The antibody covered a surface made mostly of strands and loops, where acidic side chains mingled with basic and nonpolar ones, on a ChsH2 C-terminal OB-fold domain-containing protein from Alphaproteobacteria. All structures and binding effects described here were inferred by computation, not observed.

Target sequence, possibly a single domain of the protein: MPNETGDINKSESNFWRQDETGAAHLMAAFDLRSGNYHFPIPPSSLANLLKLEERELSTNGILYSYTVLHPHKKSSKPPFTLVFVDFPEGVRLMGRLQVPEGEHPIIGSELETIIEVSAEGVSDYVFRPVLKEPK

Starting antibody Fv: VH: QVQLKESGPGLVAPSQSLSITCTVSGFSLTRSFVNWVRQPPGKGLEWLGMISKSGNEVYNSALKSRLSISKDNSKSQVFLKMNSLHTDDTARYYCARQKGVKMDYWGQGTTLTVSS VL: DIQMTQSPASLSASVGETVTITCRASGNVGMLLAWYQQKQGKSPQLLVYYANKLADGVPSRFSGSGSGTQYSLKINSLQPEDFGSYYCQHTKTGPLTFGGGTKLEIK

Computed backbone of the complex, before any changes:
């Protein structure tokens, strides 16, 4: 059974939803009995059997740790940053971090979830630092 | 525009049953949880229970044996039923939308008086 | 079940003052903590969620803080419209219990 509550992204991962304002939410399984969150959501039939509900996570989390990955020298690909992010719902999960030019990751800083579309048209979630200054 | 509105009987005798309807608009019951909360006169808020997107219920432990929450997604209605009423059940009853962790929209509430 | 202990139960203050209301959870609620304002005769309105995020339209003089089991709502430079009752609520698991409330009265 593909889903019980609505359509899931047909050609992409079903790890996230994006609303009309562009805000992105990673989607967790919420256990009604324990109040615990798990990521990712299991297939619909198992989720229903276990009384797990789809529930959005905060758009924001806290940078727990990071590493900068350096692709093989001959690949010509630039380095990229992988992070573990702690969400207030009690889940820790990994993703890429967009690091602003001239900056470095700051452990304990607030990150927000956004959706990035590759040149090939593939959508995936990524984290970015939360801007502190008002415009 | 997100709105919730409670409607109920107003006055009920002890030992009878309560049925309150929450009619919602501006959102789908398949994408949000709905909570029931009551407030006795001059007192604080008491959480009664909720119904999930999929129709599963969780109840206040102290009231669980007397409560029933259900919904009709196609009519945009959520129902609260409480049996075996007594005067301590006199309160204002609210329904509230929950999206993620936010209980962000509340109805105006409806008052139930339990009296002989 | 996680119980919420809110203090003080009542508080008198003048316009322009800064007040702080506290809320203690009987177990770790992991920043899943909300604050509500309820003016007399009105429905509760969400002020803060995730312990420190302001709901839409809430003035910046309100701020939430805390972690684990201890949380606070701070109201800087009180305005006449801020008087009323305030409630905390954990949003971690059901039951989603409320604190006992704080009545904020004009002095």
């Amino acid at each position: 059974m593909p889903n019980e509550t609505g359509d899931i992204n047909k050609s992409e991962s079903n790890f996230w939803r994006q609303d009309e304002t562009g805000a992105a939410h990673l989607m967790a399984a919420f256990d009604l009995r324990s109040g615990n969150y798990h990521f990712p959501i299991p297939p619909s039939s198992l989720a229903n059997l276990l009384k797990l509900e789809e529930r959005e996570l905060s758009t924001n989390g806290i940078l727990y740790s990071y590493t900068v990955l350096h692709p093989h020298k001959k690949s010509s690909k630039p380095p990229f940053t992988l992070v573990f992010v702690d969400f207030p719902e009690g889940v820790r999960l990994m993703g890429r971090l967009q690091v602003p030019e001239g900056e470095h990751p700051i452990i304990g800083s607030e990150l927000e979830t956004i959706i990035e579309v590759s040149a090939e048209g593939v959508s995936d979630y990524v984290f970015r630092p939360v801007l502190k200054e008002p415009k | 525009q997100v709105q919730l509105k409670e409607s109920g009987p107003g006055l009920v005798a002890p030992s009878q049953s309560l049925s309150i309807t929450c009619t919602v608009s501006g959102f789908s019951l398949t994408r949000s949880f709905v909570n029931w909360v009551r407030q006795p006169p001059g007192k604080g808020l008491e959480w009664l229970g909720m119904i999930s997107k999929s129709g599963n219920e969780v109840y206040n432990s102290a009231l669980k044996s007397r409560l029933s929450i259900s919904k009709d997604n196609s009519k945009s209605q959520v129902f609260l039923k409480m049996n075996s009423l007594h005067t301590d059940d006199t309160a204002r009853y609210y329904c509230a939308r929950q999206k993620g962790v936010k209980m962000d929209y509340w109805g105006q509430g409806t008052t139930l008086t339990v009296s002989s | 079940d996680i119980q919420m202990t809110q203090s003080p139960a009542s508080l008198s203050a003048s316009v322009g003052e800064t007040v702080t209301i506290t809320c203690r959870a009987s177990g770790n609620v992991g920043m899943l903590l909300a604050w509500y304002q309820q003016k007399q005769g009105k429905s509760p309105q969400l002020l803060v969620y995730y312990a420190n995020k302001l709901a839409d339209g809430v003035p910046s003089r309100f701020s939430g803080s805390g972690s684990g089991t201890q949380y606070s709502l701070k109201i800087n430079s009180l305005q006449p419209e801020d008087f009323g009752s305030y409630y905390c609520q954990h949003t971690k698991t059901g039951p989603l219990t409320f604190g006992g409330g704080t009545k904020l009265e004009i002095k």

Numbering ran sequentially along each chain, and antibody residues are marked heavy or light. Each variant was built on the working design, the best so far, and compared with it.

Heavy T30A+F33V with light Y50F came first. Heavy Thr30 in CDR-H1 had no steady contact, while nearby Phe33 lay against target Phe30, Leu32, Glu53 and Arg55. Light Tyr50 in CDR-L2 rested on target Ser58, Pro88 and Glu89, hydrogen bonding to Glu89 and the Ser58 backbone. With these swaps adopted, the antibody was predicted to bind far more loosely. It could not be placed reliably, but losing both an aromatic ring and a hydrogen-bonding hydroxyl was a plausible cause.

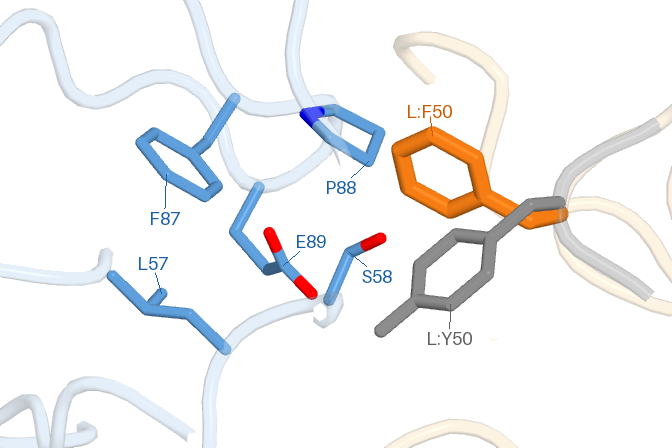
Light Y50F overlaid on the earlier pose near target Ser58, Pro88 and Glu89, with the old side chain gray, the new one orange and the target blue. Dashes in these pictures mark polar contacts in a single prediction; the description keeps to bonds found in a majority of the models.

Heavy N56K with light Y50F+K53R paired the same tyrosine swap with other changes. Heavy Asn56 in CDR-H2 touched target Leu32 and hydrogen bonded to Glu53, and light Lys53 in CDR-L2 formed a salt bridge with target Glu110. Predicted affinity fell sharply. Again no trustworthy pose emerged, so the damage could not be located, although arginine at least preserved the lysine's charge.

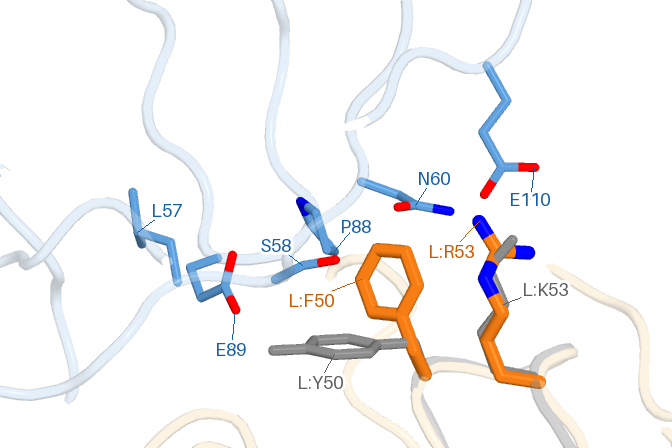
Light Y50F+K53R overlaid on the earlier pose near target Ser58, Glu89 and Glu110.

Heavy K99T with light Y50F shortened a CDR-H3 lysine that leaned on target Glu56 and again removed the hydroxyl beside target Glu89. Set against the working design, its computed binding was far inferior. The binding geometry was uncertain. Suspicion fell on the recurring Y50F, though losing a positive charge beside an acid could also have mattered.

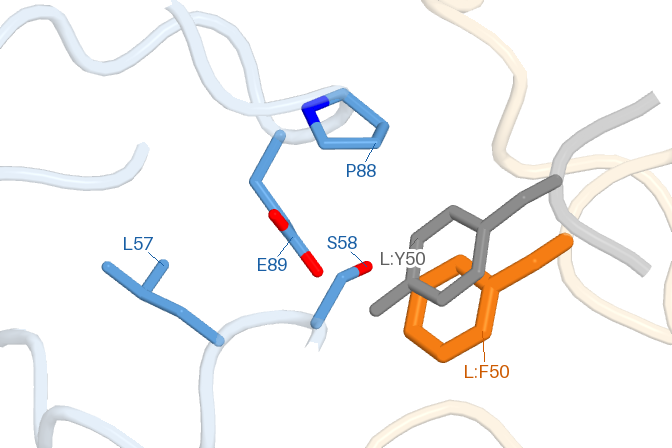
Light Y50F with target Leu57, Ser58, Pro88 and Glu89.

Heavy K53P+E57T altered CDR-H2, where Lys53 hydrogen bonded to the backbone of target Glu54 and Glu57 had no lasting contact. This variant was predicted to be the stronger binder and became the working design. Heavy Pro53 only grazed target Glu53, and heavy Thr57 stayed clear, so the contacts did not explain the gain. Proline may have stiffened the loop, or removing glutamate may have suited the acidic surroundings.

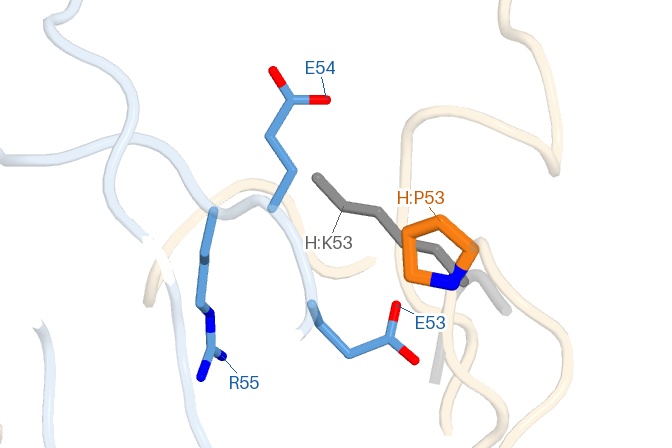
Heavy K53P beside target Glu53, Glu54 and Arg55.

Heavy S32Y+Q98E with light G94L changed largely unengaged positions. Heavy Gln98 in CDR-H3 brushed target Arg55, while heavy Ser32 in CDR-H1 and light Gly94 in CDR-L3 had no steady partners. In a word, the prediction was better, and these swaps joined the working design. Heavy Glu98 formed a salt bridge with target Arg55, light Leu94 settled against target Leu32 and Gly35, and heavy Tyr32 stayed unengaged. Charge pairing and added nonpolar contact probably helped, but their shares could not be separated.

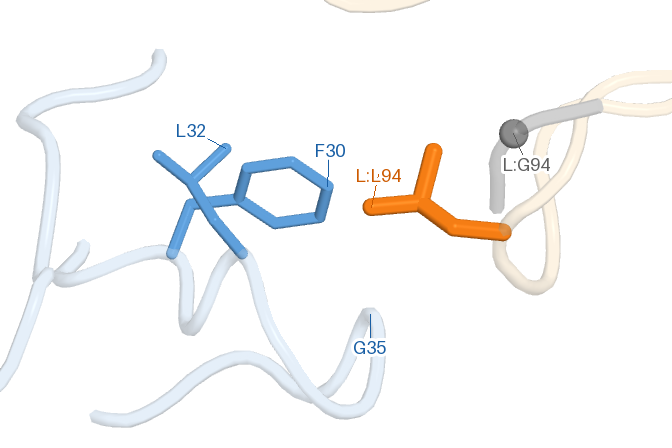
Light G94L beside target Phe30, Leu32 and Gly35.

Heavy S52T with light G30F+L32P involved CDR-H2 and CDR-L1. Heavy Ser52 hydrogen bonded to target Glu53, light Gly30 skimmed target Pro88, and light Leu32 packed against Pro88 and Glu89. The working design was predicted to remain much the better binder. Heavy Thr52 kept the hydrogen bond and reached target Leu32, which heavy Phe33 no longer touched. Light Phe30 found no partner, light Pro32 hardly met target Pro88, and light Tyr50 stopped packing against target Glu89. Thinner coverage of that loop was a likely cost.

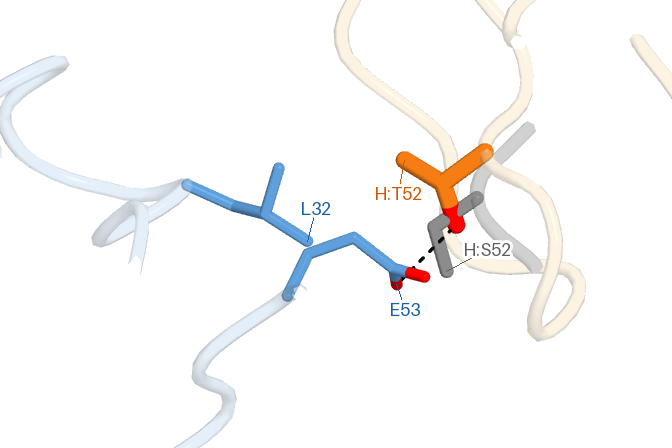
Heavy S52T with target Leu32 and Glu53.

Heavy G100A with light Y50F+D56Y took in a CDR-H3 glycine whose backbone hydrogen bonded to target Arg55, the tyrosine beside target Glu89, and an unengaged CDR-L2 aspartate. The antibody was expected to bind far more loosely. Heavy Ala100 lost that bond and just grazed target Glu56. Light Phe50 kept only its packing on target Ser58, and light Tyr56 contributed no contact. Lost hydrogen bonding from both chains seemed the likeliest reason.

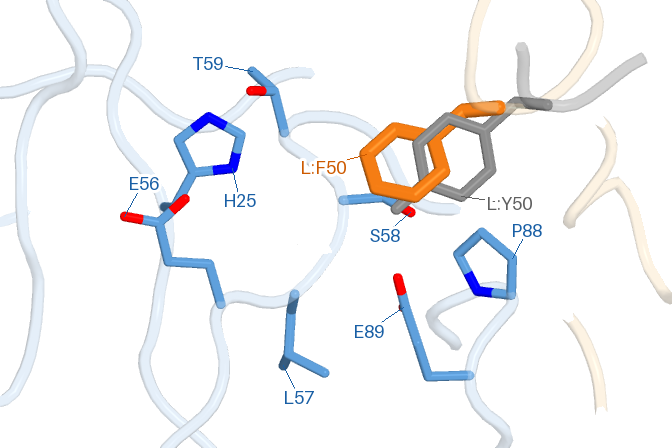
Light Y50F near target Ser58, Pro88 and Glu89.

Heavy R31I+N56D replaced a CDR-H1 arginine lying near the like-charged target Arg17 and the asparagine bonded to target Glu53. Modelled affinity dropped steeply. Heavy Ile31 escaped the repulsion, but heavy Asp56 put a negative charge beside target Glu53, probably a worse conflict. Heavy Lys99 also lost the salt bridges it made in the working design with target Asp19 and Glu56.

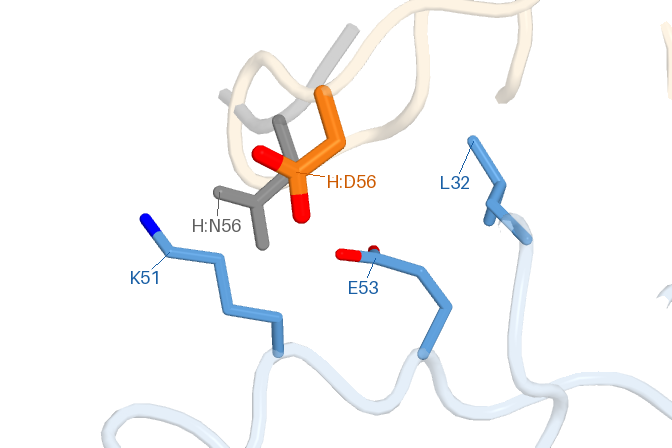
Heavy N56D near target Leu32, Lys51 and Glu53.

Heavy S52G with light Y50F removed the hydroxyls facing target Glu53 and Glu89, respectively. Beside the working design, its predicted binding was inferior. Heavy Gly52 scarcely touched target Glu53, and light Phe50 retained only packing on target Pro88. New hydrogen bonds, from the heavy Gly55 backbone to target Glu53 and from heavy Asn56 to the target Lys51 backbone, apparently did not make up the loss.

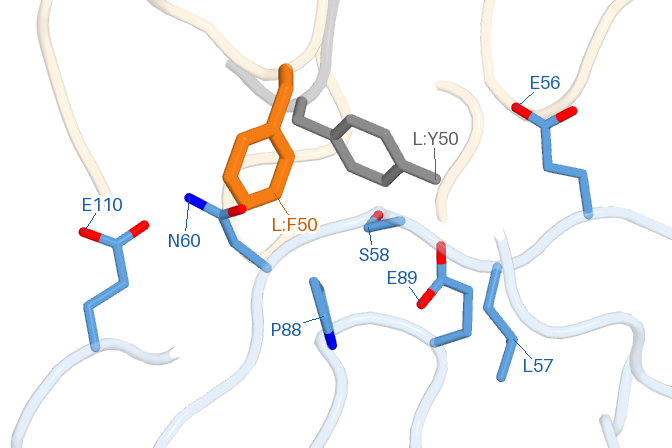
Light Y50F among target Ser58, Pro88 and Glu89.

Heavy G100N+V101I enlarged the glycine bonded to target Arg55 and a neighboring valine that lightly touched target Tyr37, Arg55 and Glu89. The variant was predicted to be much the weaker binder. Heavy Asn100 hydrogen bonded to target Glu56 instead, and heavy Ile101 lay against target Arg55, but heavy Lys99 lost its bridge to target Asp19. The extra bulk may have displaced CDR-H3.

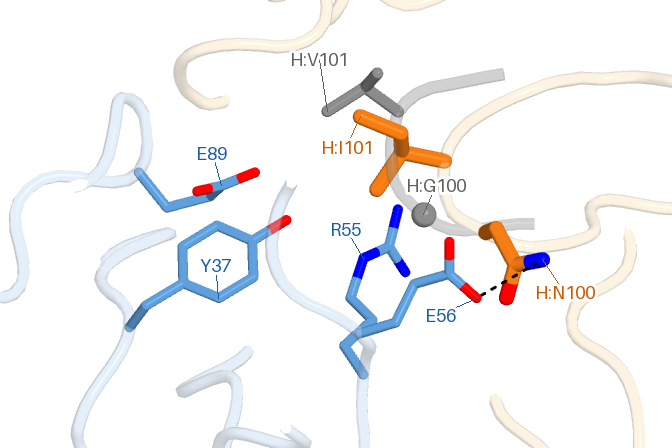
Heavy G100N+V101I with target Tyr37, Arg55, Glu56 and Glu89.

Heavy R97A with light Y50R removed a CDR-H3 arginine that grazed target Glu20 and replaced the tyrosine spanning target Ser58, Pro88 and Glu89. In brief, the prediction was far worse. Light Arg50 bridged to target Glu56 and hydrogen bonded to Ser58 and the Leu57 backbone, but left Pro88 and Glu89. Heavy Ala97 touched nothing, and heavy Lys99 lost target Asp19. The new polar contacts apparently could not replace those surrendered.

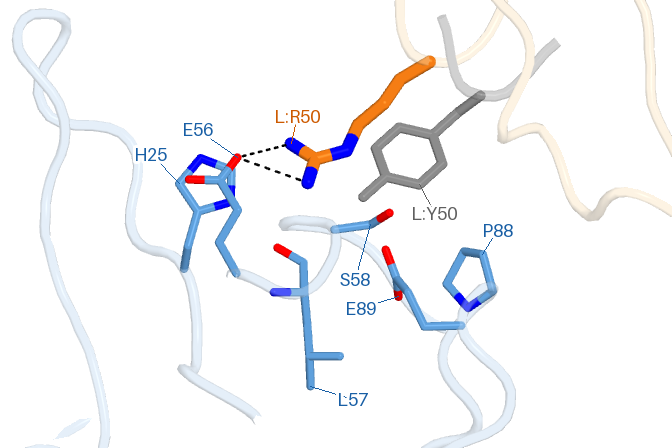
Light Y50R near target Glu56, Leu57, Ser58 and Glu89.

Heavy G100V with light D56E+L94V changed the glycine at target Arg55, the unengaged CDR-L2 aspartate, and the leucine against target Leu32 and Gly35. The working design was expected to stay far ahead. Heavy Val100 met target Glu56 without the Arg55 bond, and heavy Lys99 again lost target Asp19. Light Glu56 stayed free, while light Val94 only brushed target Leu32. Every replacement for heavy Gly100 had lost its backbone bond, suggesting little tolerance for a side chain there.

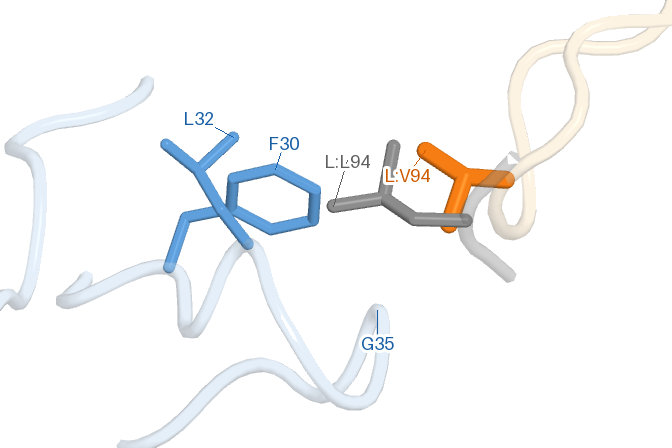
Light L94V beside target Phe30, Leu32 and Gly35.

Heavy S52N+E98Q with light K53Q put amides in place of the serine bonded to target Glu53 and the residues bridging to target Arg55 and Glu110. The antibody was predicted to bind far more loosely. No dependable pose was obtained, but neutralizing salt-bridge partners on both chains was a plausible explanation.

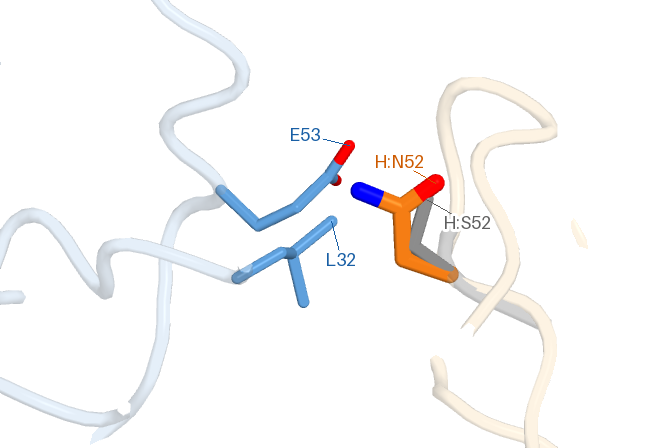
Heavy S52N overlaid on the earlier pose near target Leu32 and Glu53.

Heavy R31E+P53H+S54K reversed the charge near target Arg17 and replaced the proline grazing target Glu53 and a serine that bonded to Glu53 through both side chain and backbone. Computed affinity decreased greatly. Heavy Glu31 found no partner. Heavy His53 hydrogen bonded to target Glu53, but heavy Lys54 merely rested against it and bonded to target Asn48. Heavy Lys99 traded its bridges to target Asp19 and Glu56 for Glu20, suggesting an unhelpful shift of the interface.

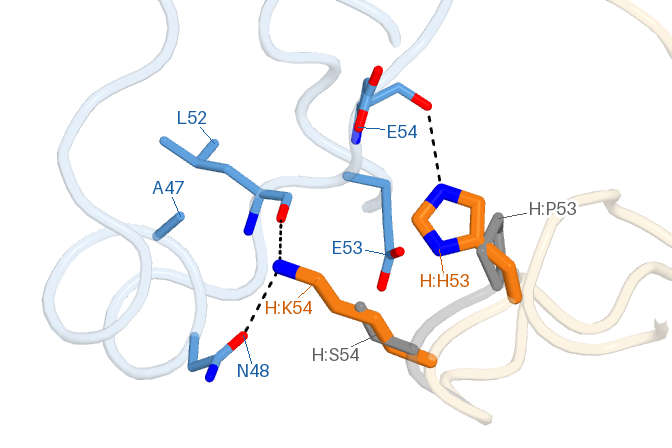
Heavy P53H+S54K near target Asn48, Glu53 and Glu54.

Light K92S+L94W altered CDR-L3, where Lys92 skimmed target Gly35 and Leu94 lay against target Leu32 and Gly35. Compared with the working design, predicted binding was inferior. Light Ser92 still skimmed target Gly35. Light Trp94 reached target Phe30 and hydrogen bonded to the Leu32 backbone, but gave up the leucine's packing, and heavy Phe33 lost target Leu32. The large ring may have crowded this patch.

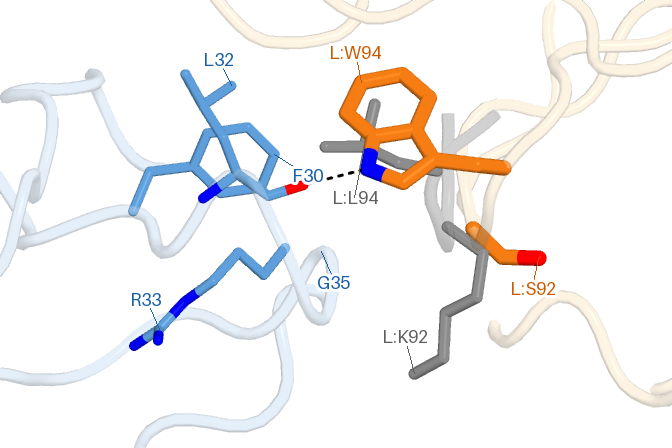
Light K92S+L94W with target Phe30, Leu32, Arg33 and Gly35.

The best design overall carried heavy S32Y+K53P+E57T+Q98E and light G94L. It was predicted to bind far better than the starting antibody, with moderate confidence in its modelled interface.

Final sequence: VH: QVQLKESGPGLVAPSQSLSITCTVSGFSLTRYFVNWVRQPPGKGLEWLGMISPSGNTVYNSALKSRLSISKDNSKSQVFLKMNSLHTDDTARYYCAREKGVKMDYWGQGTTLTVSS VL: DIQMTQSPASLSASVGETVTITCRASGNVGMLLAWYQQKQGKSPQLLVYYANKLADGVPSRFSGSGSGTQYSLKINSLQPEDFGSYYCQHTKTLPLTFGGGTKLEIK

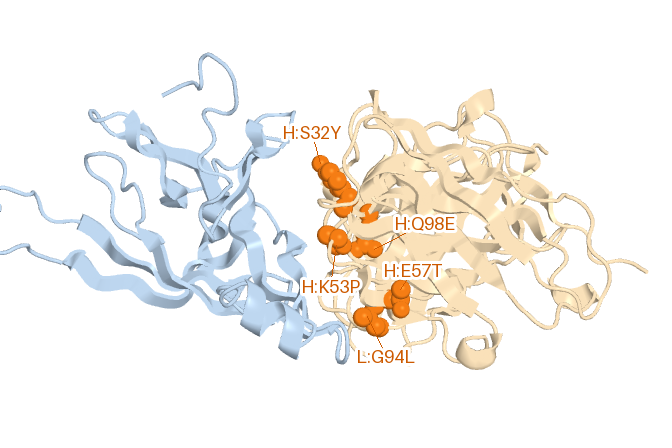
The final complex, with the target pale blue, the antibody pale orange and side chains differing from the start as orange spheres.

Because swaps were always combined, the preferences of individual positions remained inferences. The predictions favored small, neutral hydrogen-bond donors around target Glu53, supplied by heavy Ser52, Ser54 and Asn56. Over target Phe30, Leu32 and Gly35 they favored nonpolar cover from heavy Phe33 and Val58 and a mid-sized light Leu94. Target Arg55 was best met by acidic heavy Glu98 and the backbone of Gly100, while lysines at heavy 99 and light 53 paired with target Asp19 and Glu56, and with Glu110, respectively. Around target Ser58, Pro88 and Glu89, the favored arrangement was light Tyr50, with both ring and hydroxyl, supported by light Leu32.

The predictions argued against replacing light Tyr50, adding a side chain at heavy 100, placing an acid beside target Glu53, or gaining new contacts at the expense of heavy Lys99's salt bridges.